Researcher: The target is the ubiquinol-cytochrome c reductase iron-sulfur subunit: MADSVKLEEPNTGVEQGRRDFLYIATGAFGALGVGVGVWPLIDQMNPDASVKALASIEVDISTVGEGESLTVNWRGKPVFIRHRTAAEIQASVDTPLSELKDPQTDAERAEKPEWLIMVGVCTHLGCIPLGEAGEYNGWFCPCHNSAYDTAGRIRKGPAPLNMEIPEYEFLSDTKIKIG

The starting nanobody, numbered sequentially along its chain, is: QVQLQESGGGLVQAGGSLTLSCAVSGLTSRIDPMGWFRQAPGKEREFVAAIRWSDGGAYYTDSVKGRFTISRDNAKNTVFLQMNSLKPEDTAVYYCAAKIAIPLSGNGAILYKRYWGQGTQVTVSS

Computed backbone of the complex, before any changes:
Amino acid sequence: MADSVKLEEPNTGVEQGRRDFLYIATGAFGALGVGVGVWPLIDQMNPDASVKALASIEVDISTVGEGESLTVNWRGKPVFIRHRTAAEIQASVDTPLSELKDPQTDAERAEKPEWLIMVGVCTHLGCIPLGEAGEYNGWFCPCHNSAYDTAGRIRKGPAPLNMEIPEYEFLSDTKIKIG
Amino acid sequence: QVQLQESGGGLVQAGGSLTLSCAVSGLTSRIDPMGWFRQAPGKEREFVAAIRWSDGGAYYTDSVKGRFTISRDNAKNTVFLQMNSLKPEDTAVYYCAAKIAIPLSGNGAILYKRYWGQGTQVTVSS
Repeated sequence: MADSVKLEEPNTGVEQGRRDFLYIATGAFGALGVGVGVWPLIDQMNPDASVKALASIEVDISTVGEGESLTVNWRGKPVFIRHRTAAEIQASVDTPLSELKDPQTDAERAEKPEWLIMVGVCTHLGCIPLGEAGEYNGWFCPCHNSAYDTAGRIRKGPAPLNMEIPEYEFLSDTKIKIG
Repeated sequence: QVQLQESGGGLVQAGGSLTLSCAVSGLTSRIDPMGWFRQAPGKEREFVAAIRWSDGGAYYTDSVKGRFTISRDNAKNTVFLQMNSLKPEDTAVYYCAAKIAIPLSGNGAILYKRYWGQGTQVTVSS
């Protein structure tokens, strides 16, 4: 009968069963440790309103004039809030879906056309794009030259997807809740 | 008030070179980043090149890579665009642009405002 808790680390095959048990026990403990460490992050991502309410932010957008951008921190990530110009909105609306690598309409990405709210993280490897830059006058990620349009939709380069639109709502004409 | 002053535009033959410069005055906050746009007649303004102020990282639209070089002088808040091997298609009004980062209270908020110069004409004759 093996005493499993404080086993020495065998280096030979003579105690194969105890070594195998130690590997299984170590793996099980490691899996449990990872689960406990990761679980709070996963639980924050679940639709449990009590955890998500603690992670949400309210943002005053009254200072963001037309053609200006605000960046805020939310859940350790930048969120871009842009007060789009009419030309930027029209460029997005006028782009046929057949030209998009990840098709979405402008209306699917912006509840109010003048306000684009998105997670400012390039979908390739997570670099932070530069706004009002690149061939499509939207965002340009300098790490690997991904170019996004005025709705943050991927048009050129290695990024596979549009920049993420977070859950958000307008609380008033001057305030949004993100998360 | 933040003001951008461009210089260095003009007329040049195809294959020639020009250097544009742009100095920023009136700063009350940090630059982040600075660059150049251009607008040909009847076309929308398009991105040309930018430089990130923190590390000097330079970025170019595809049509100018290998021909144009952006650089900066941190002490003078000045950006330069060296334009070599110029083509008639490079003919445009070139605008300097700078984004100014304004920290706000709450949520780590940073407001970015873009300021433009008045533009300088670059004409490349064939």

What is the site like?

Modeller: The nanobody's CDR3 runs along target strands, making backbone hydrogen bonds to S69, T71 and N73. Its CDR2 and framework meet a neighbouring patch around target L130, A133, F140 and P142. All structures and outcomes here are computed estimates that await experimental testing.

Researcher: The first trial is P33V, in CDR1. How does it fare?

Modeller: It ranks higher and becomes the template, the best design so far. Proline has no stable target contact, while valine just reaches target L130. That small hydrophobic contact may help.

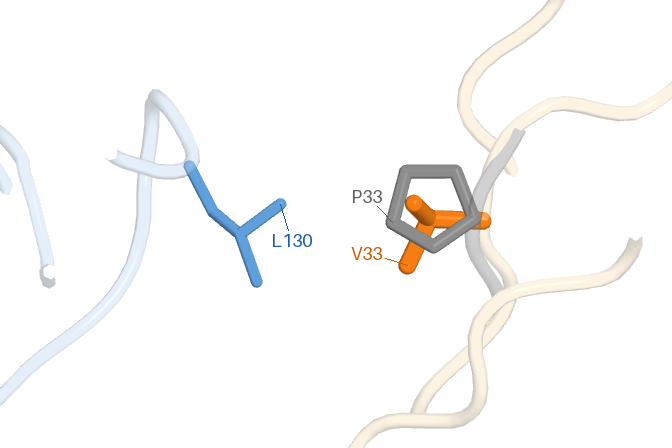
P33V beside target L130, with the old side chain gray, the new one orange and the target blue. The close-ups each come from a single predicted structure, whose polar contacts are dashed; the discussion ignores those that don't recur across predictions.

Researcher: What about G57S, in CDR2?

Modeller: The ranking holds level, so glycine stays. Neither residue engages the target consistently. Binder F47 gains contact with target A133, without evident benefit.

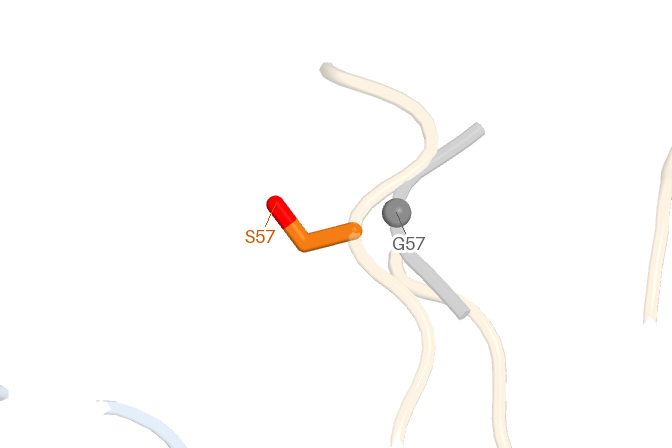
G57S, with no target residue near enough to draw.

Researcher: And L111F, in CDR3?

Modeller: That ranks far lower and is dropped. Leucine rests against target V64, but with phenylalanine the complex cannot be confidently modelled. The rigid ring may fit this spot poorly.

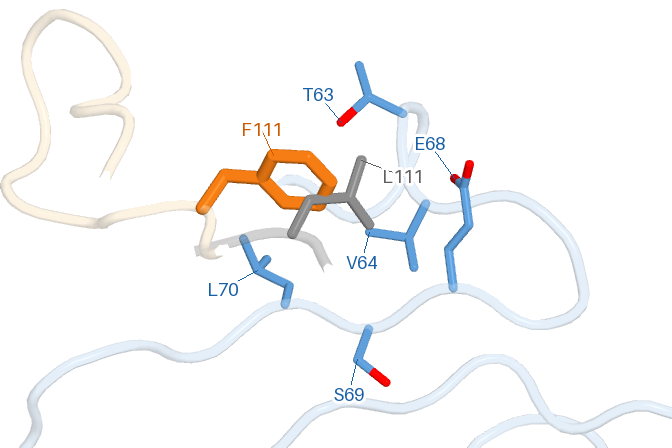
L111F with target T63, V64 and E68 to L70.

Researcher: How does L111W do?

Modeller: Far lower too, so leucine remains. Tryptophan also gives no reliable pose, suggesting that a larger hydrophobic side chain cannot simply take over leucine's contact with target V64.

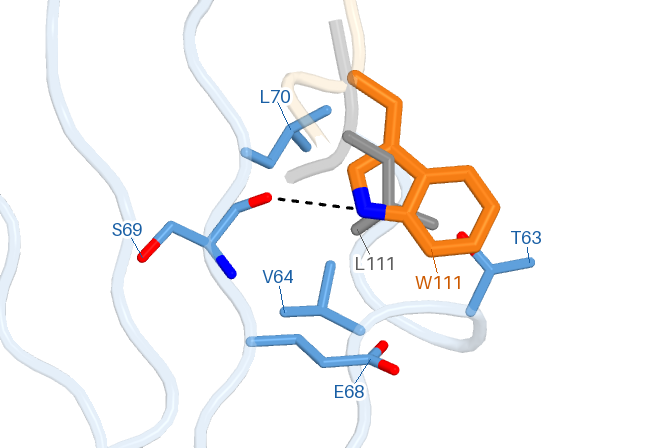
L111W with target T63, V64 and E68 to L70.

Researcher: What comes of Y59L, in CDR2?

Modeller: It ranks higher and is carried forward. In the template, tyrosine lies against target L130 and P142. Leucine keeps both and adds target F140, while binder F47 gains target A133 and F140. A smaller, nonpolar side chain seems to let this hydrophobic cluster fit together better.

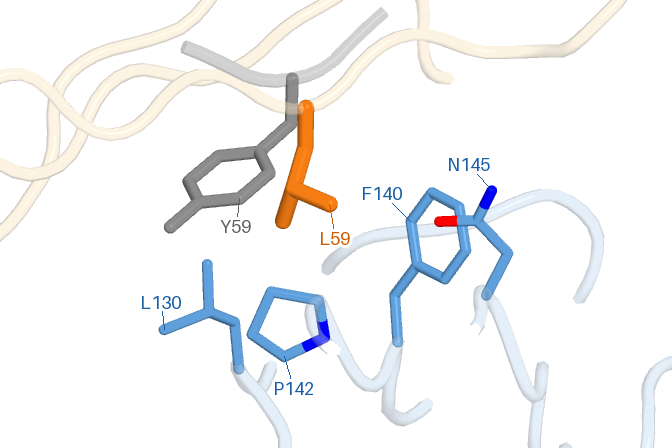
Y59L with target L130, F140, P142 and N145.

Researcher: And R114N, in CDR3?

Modeller: The design ranks far lower, and arginine is retained. It lies along target E132, forming a salt bridge and a hydrogen bond to that residue's backbone. Asparagine yields no dependable pose, so we cannot tell which lost interaction, if any, is responsible.

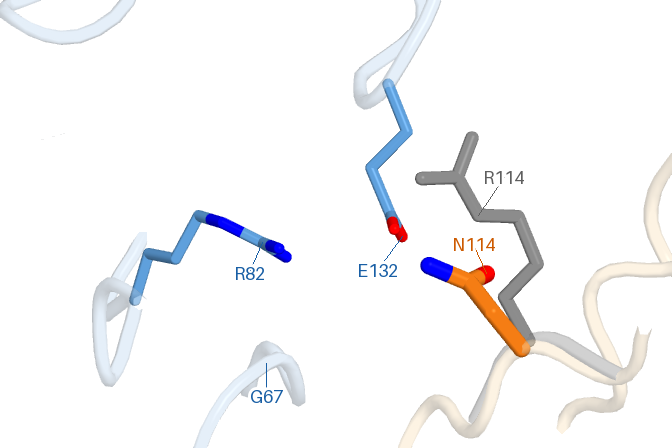
R114N overlaid on the template's pose, with target G67, R82 and E132.

Researcher: What happens with D55G in CDR2, together with S105P, N107Y and R114S in CDR3?

Modeller: The combination ranks higher, and all four enter the template. Binder positions 55 and 105 have no lasting target contact before or after. Y107 keeps asparagine's contact with target I57 and its backbone pairing with N73, but loses the contact with V72 and the hydrogen bond to E58's backbone. S114 hydrogen-bonds to target E132, so the salt bridge is dispensable in this setting.

Elsewhere, binder V33 settles against target L130, while binder D62 comes near target E135, a like charge. The contacts don't clearly explain the gain, and no single replacement can take the credit.

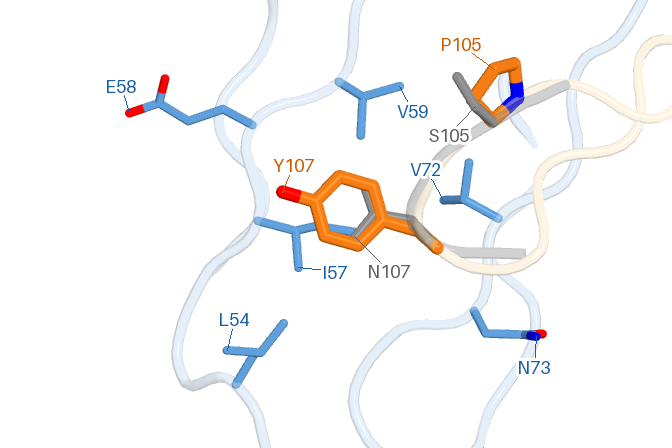
N107Y and S105P with target L54, I57 to V59, V72 and N73.

Researcher: How about V33L, L59Y, K99E and Y112T together?

Modeller: They rank far lower, and none is kept. The pose shifts, L33 only grazes target L130, and Y59 lacks leucine's contact with target F140. In CDR3, E99 loses lysine's hydrogen bond to the backbone of target G131, while T112 preserves the backbone pairing with target S69. Glutamate may be unwelcome near this acidic target loop, but the causes cannot be separated.

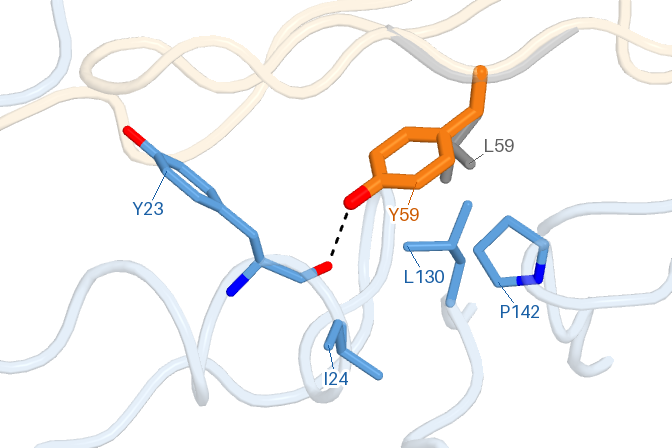
L59Y, with the old binder overlaid on the new pose, and target Y23, I24, L130 and P142.

Researcher: What does Y107L do?

Modeller: It ranks lower, so tyrosine stays. Leucine loses target I57 and the backbone pairing with N73, touching target D60 instead. Binder A109 and L111 gain target L70, which suggests that the loop resettles without making up the loss.

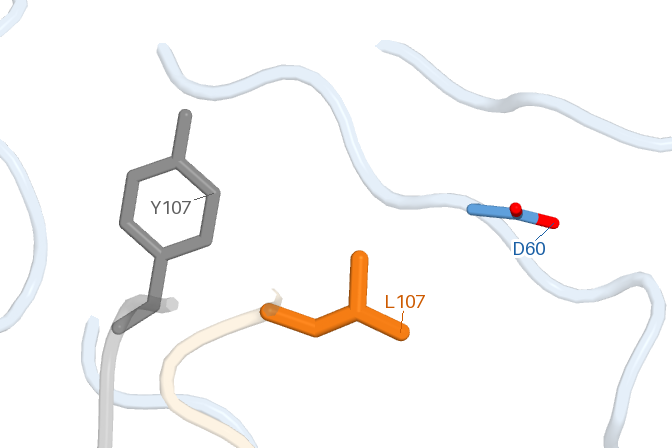
Y107L and target D60, with the old binder overlaid on the new pose.

Researcher: And S114T?

Modeller: There is no real change in rank, and the template keeps serine. Both side chains offer a hydroxyl suited to bonding with target E132, and threonine's extra methyl appears to add little.

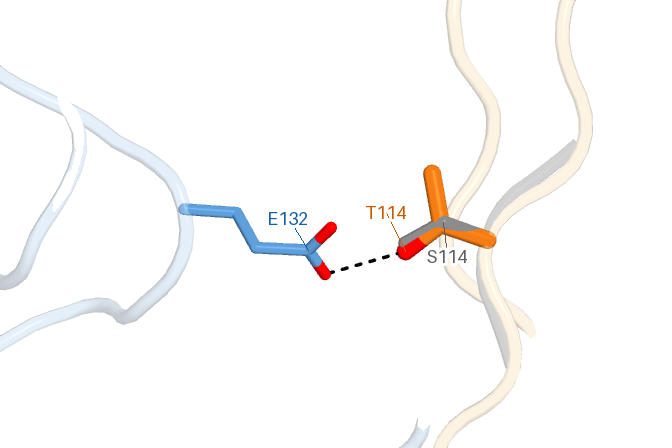
S114T with target E132.

Researcher: Where does L59P land?

Modeller: Lower than the template, which keeps leucine. Proline still touches target L130, F140 and P142, but binder F47 loses target F140. The short, constrained ring may support the surrounding cluster less well.

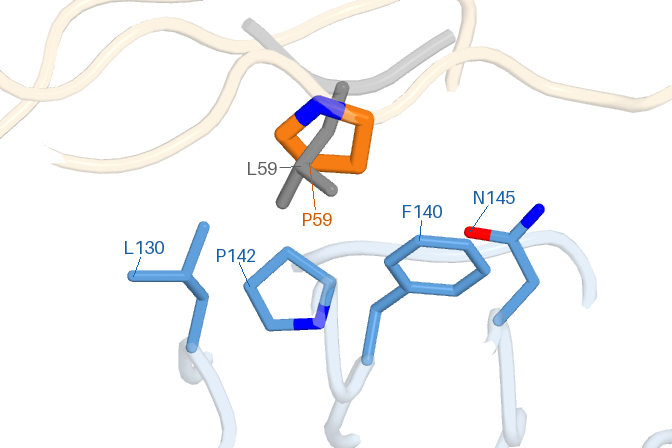
L59P with target L130, F140, P142 and N145.

Researcher: What about Y107H?

Modeller: The two rank about equally, leaving the template unchanged. Histidine retains the contact with target I57 and the backbone pairing with N73, so its flat ring seems an adequate substitute. It also hydrogen-bonds to the backbone of target E58, with no clear advantage.

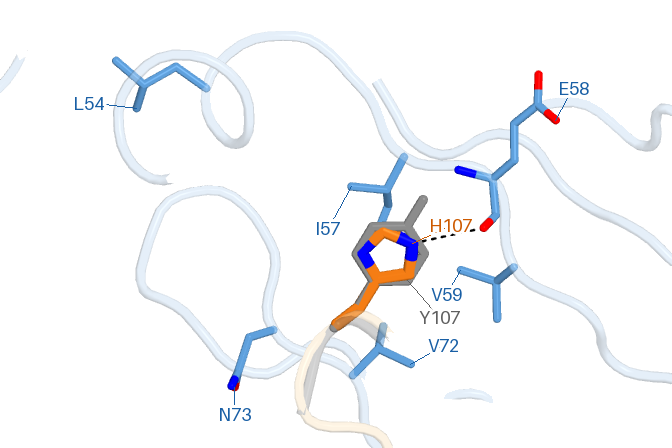
Y107H with target L54, I57 to V59, V72 and N73.

Researcher: And Y107V?

Modeller: Valine ranks lower and is discarded. It keeps none of tyrosine's target contacts, although binder A109 gains target L70. Asparagine, tyrosine and histidine all have planar groups and maintain the pairing with target N73, whereas leucine and valine do not. Shape or polarity may matter more here than hydrophobicity.

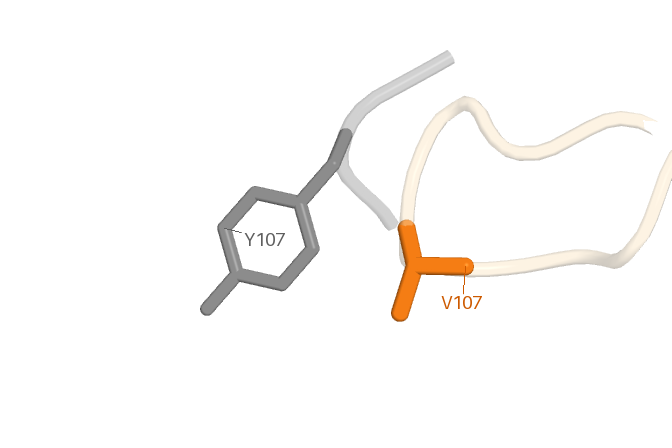
Y107V, with the old binder overlaid on the new pose and no target residue near enough to draw.

Researcher: How does L104V, in CDR3, compare?

Modeller: It ranks much the same and is not adopted. Leucine brushes target T63 and L70, and valine only L70. Such marginal contacts probably contribute little.

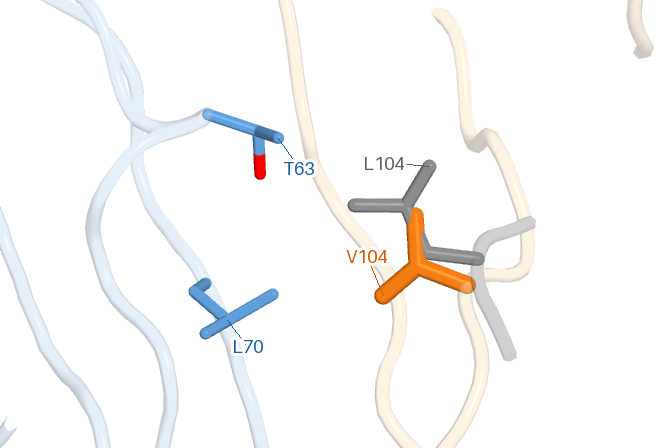
L104V with target T63 and L70.

Researcher: And L111D?

Modeller: This one ranks far lower, so leucine stays. No trustworthy pose emerges. Aspartate would put a charge beside hydrophobic target V64 and near acidic E68. Together with the aromatic replacements, this suggests that the position needs both leucine's shape and its nonpolar character.

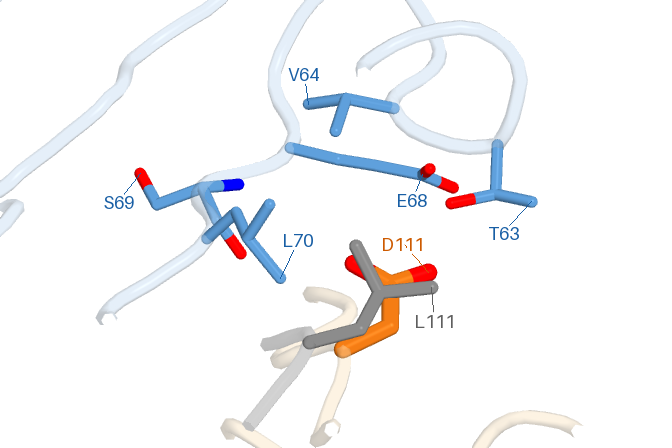
L111D overlaid on the template's pose, with target T63, V64 and E68 to L70.

Researcher: Which design is best overall?

Modeller: The template carrying P33V, D55G, Y59L, S105P, N107Y and R114S. It ranks far higher than the start, with a confidently predicted interface.

Its sequence is: QVQLQESGGGLVQAGGSLTLSCAVSGLTSRIDVMGWFRQAPGKEREFVAAIRWSGGGALYTDSVKGRFTISRDNAKNTVFLQMNSLKPEDTAVYYCAAKIAIPLPGYGAILYKSYWGQGTQVTVSS

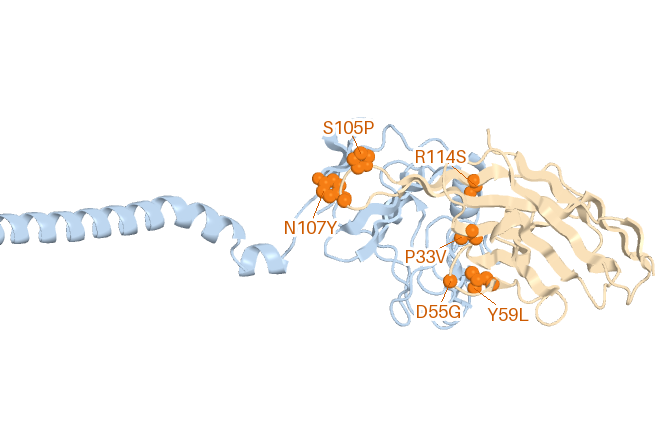
The final complex, with the target pale blue, the binder pale orange and the changed side chains as orange spheres.

Researcher: So what does this target want from a binder?

Modeller: The predictions favor a CDR3 that pairs with the target's backbone, joining binder 107, 110 and 112 to target N73, T71 and S69. They prefer tyrosine or histidine at binder 107 against target I57, and leucine at binder 111 against target V64. On the neighbouring patch, they favor binder V33 and L59, alongside F47, covering target L130, F140 and P142.

Around these contacts, serine or threonine at binder 114 suits target E132. Binder K99 bonds to the backbone of target G131, while binder K113 and D62 form salt bridges with target E68 and K156, though none of these three is varied alone.

The predictions argue against aromatic rings or aspartate at binder 111, leucine or valine at 107, proline at 59 and, at least in the background tried, asparagine at 114.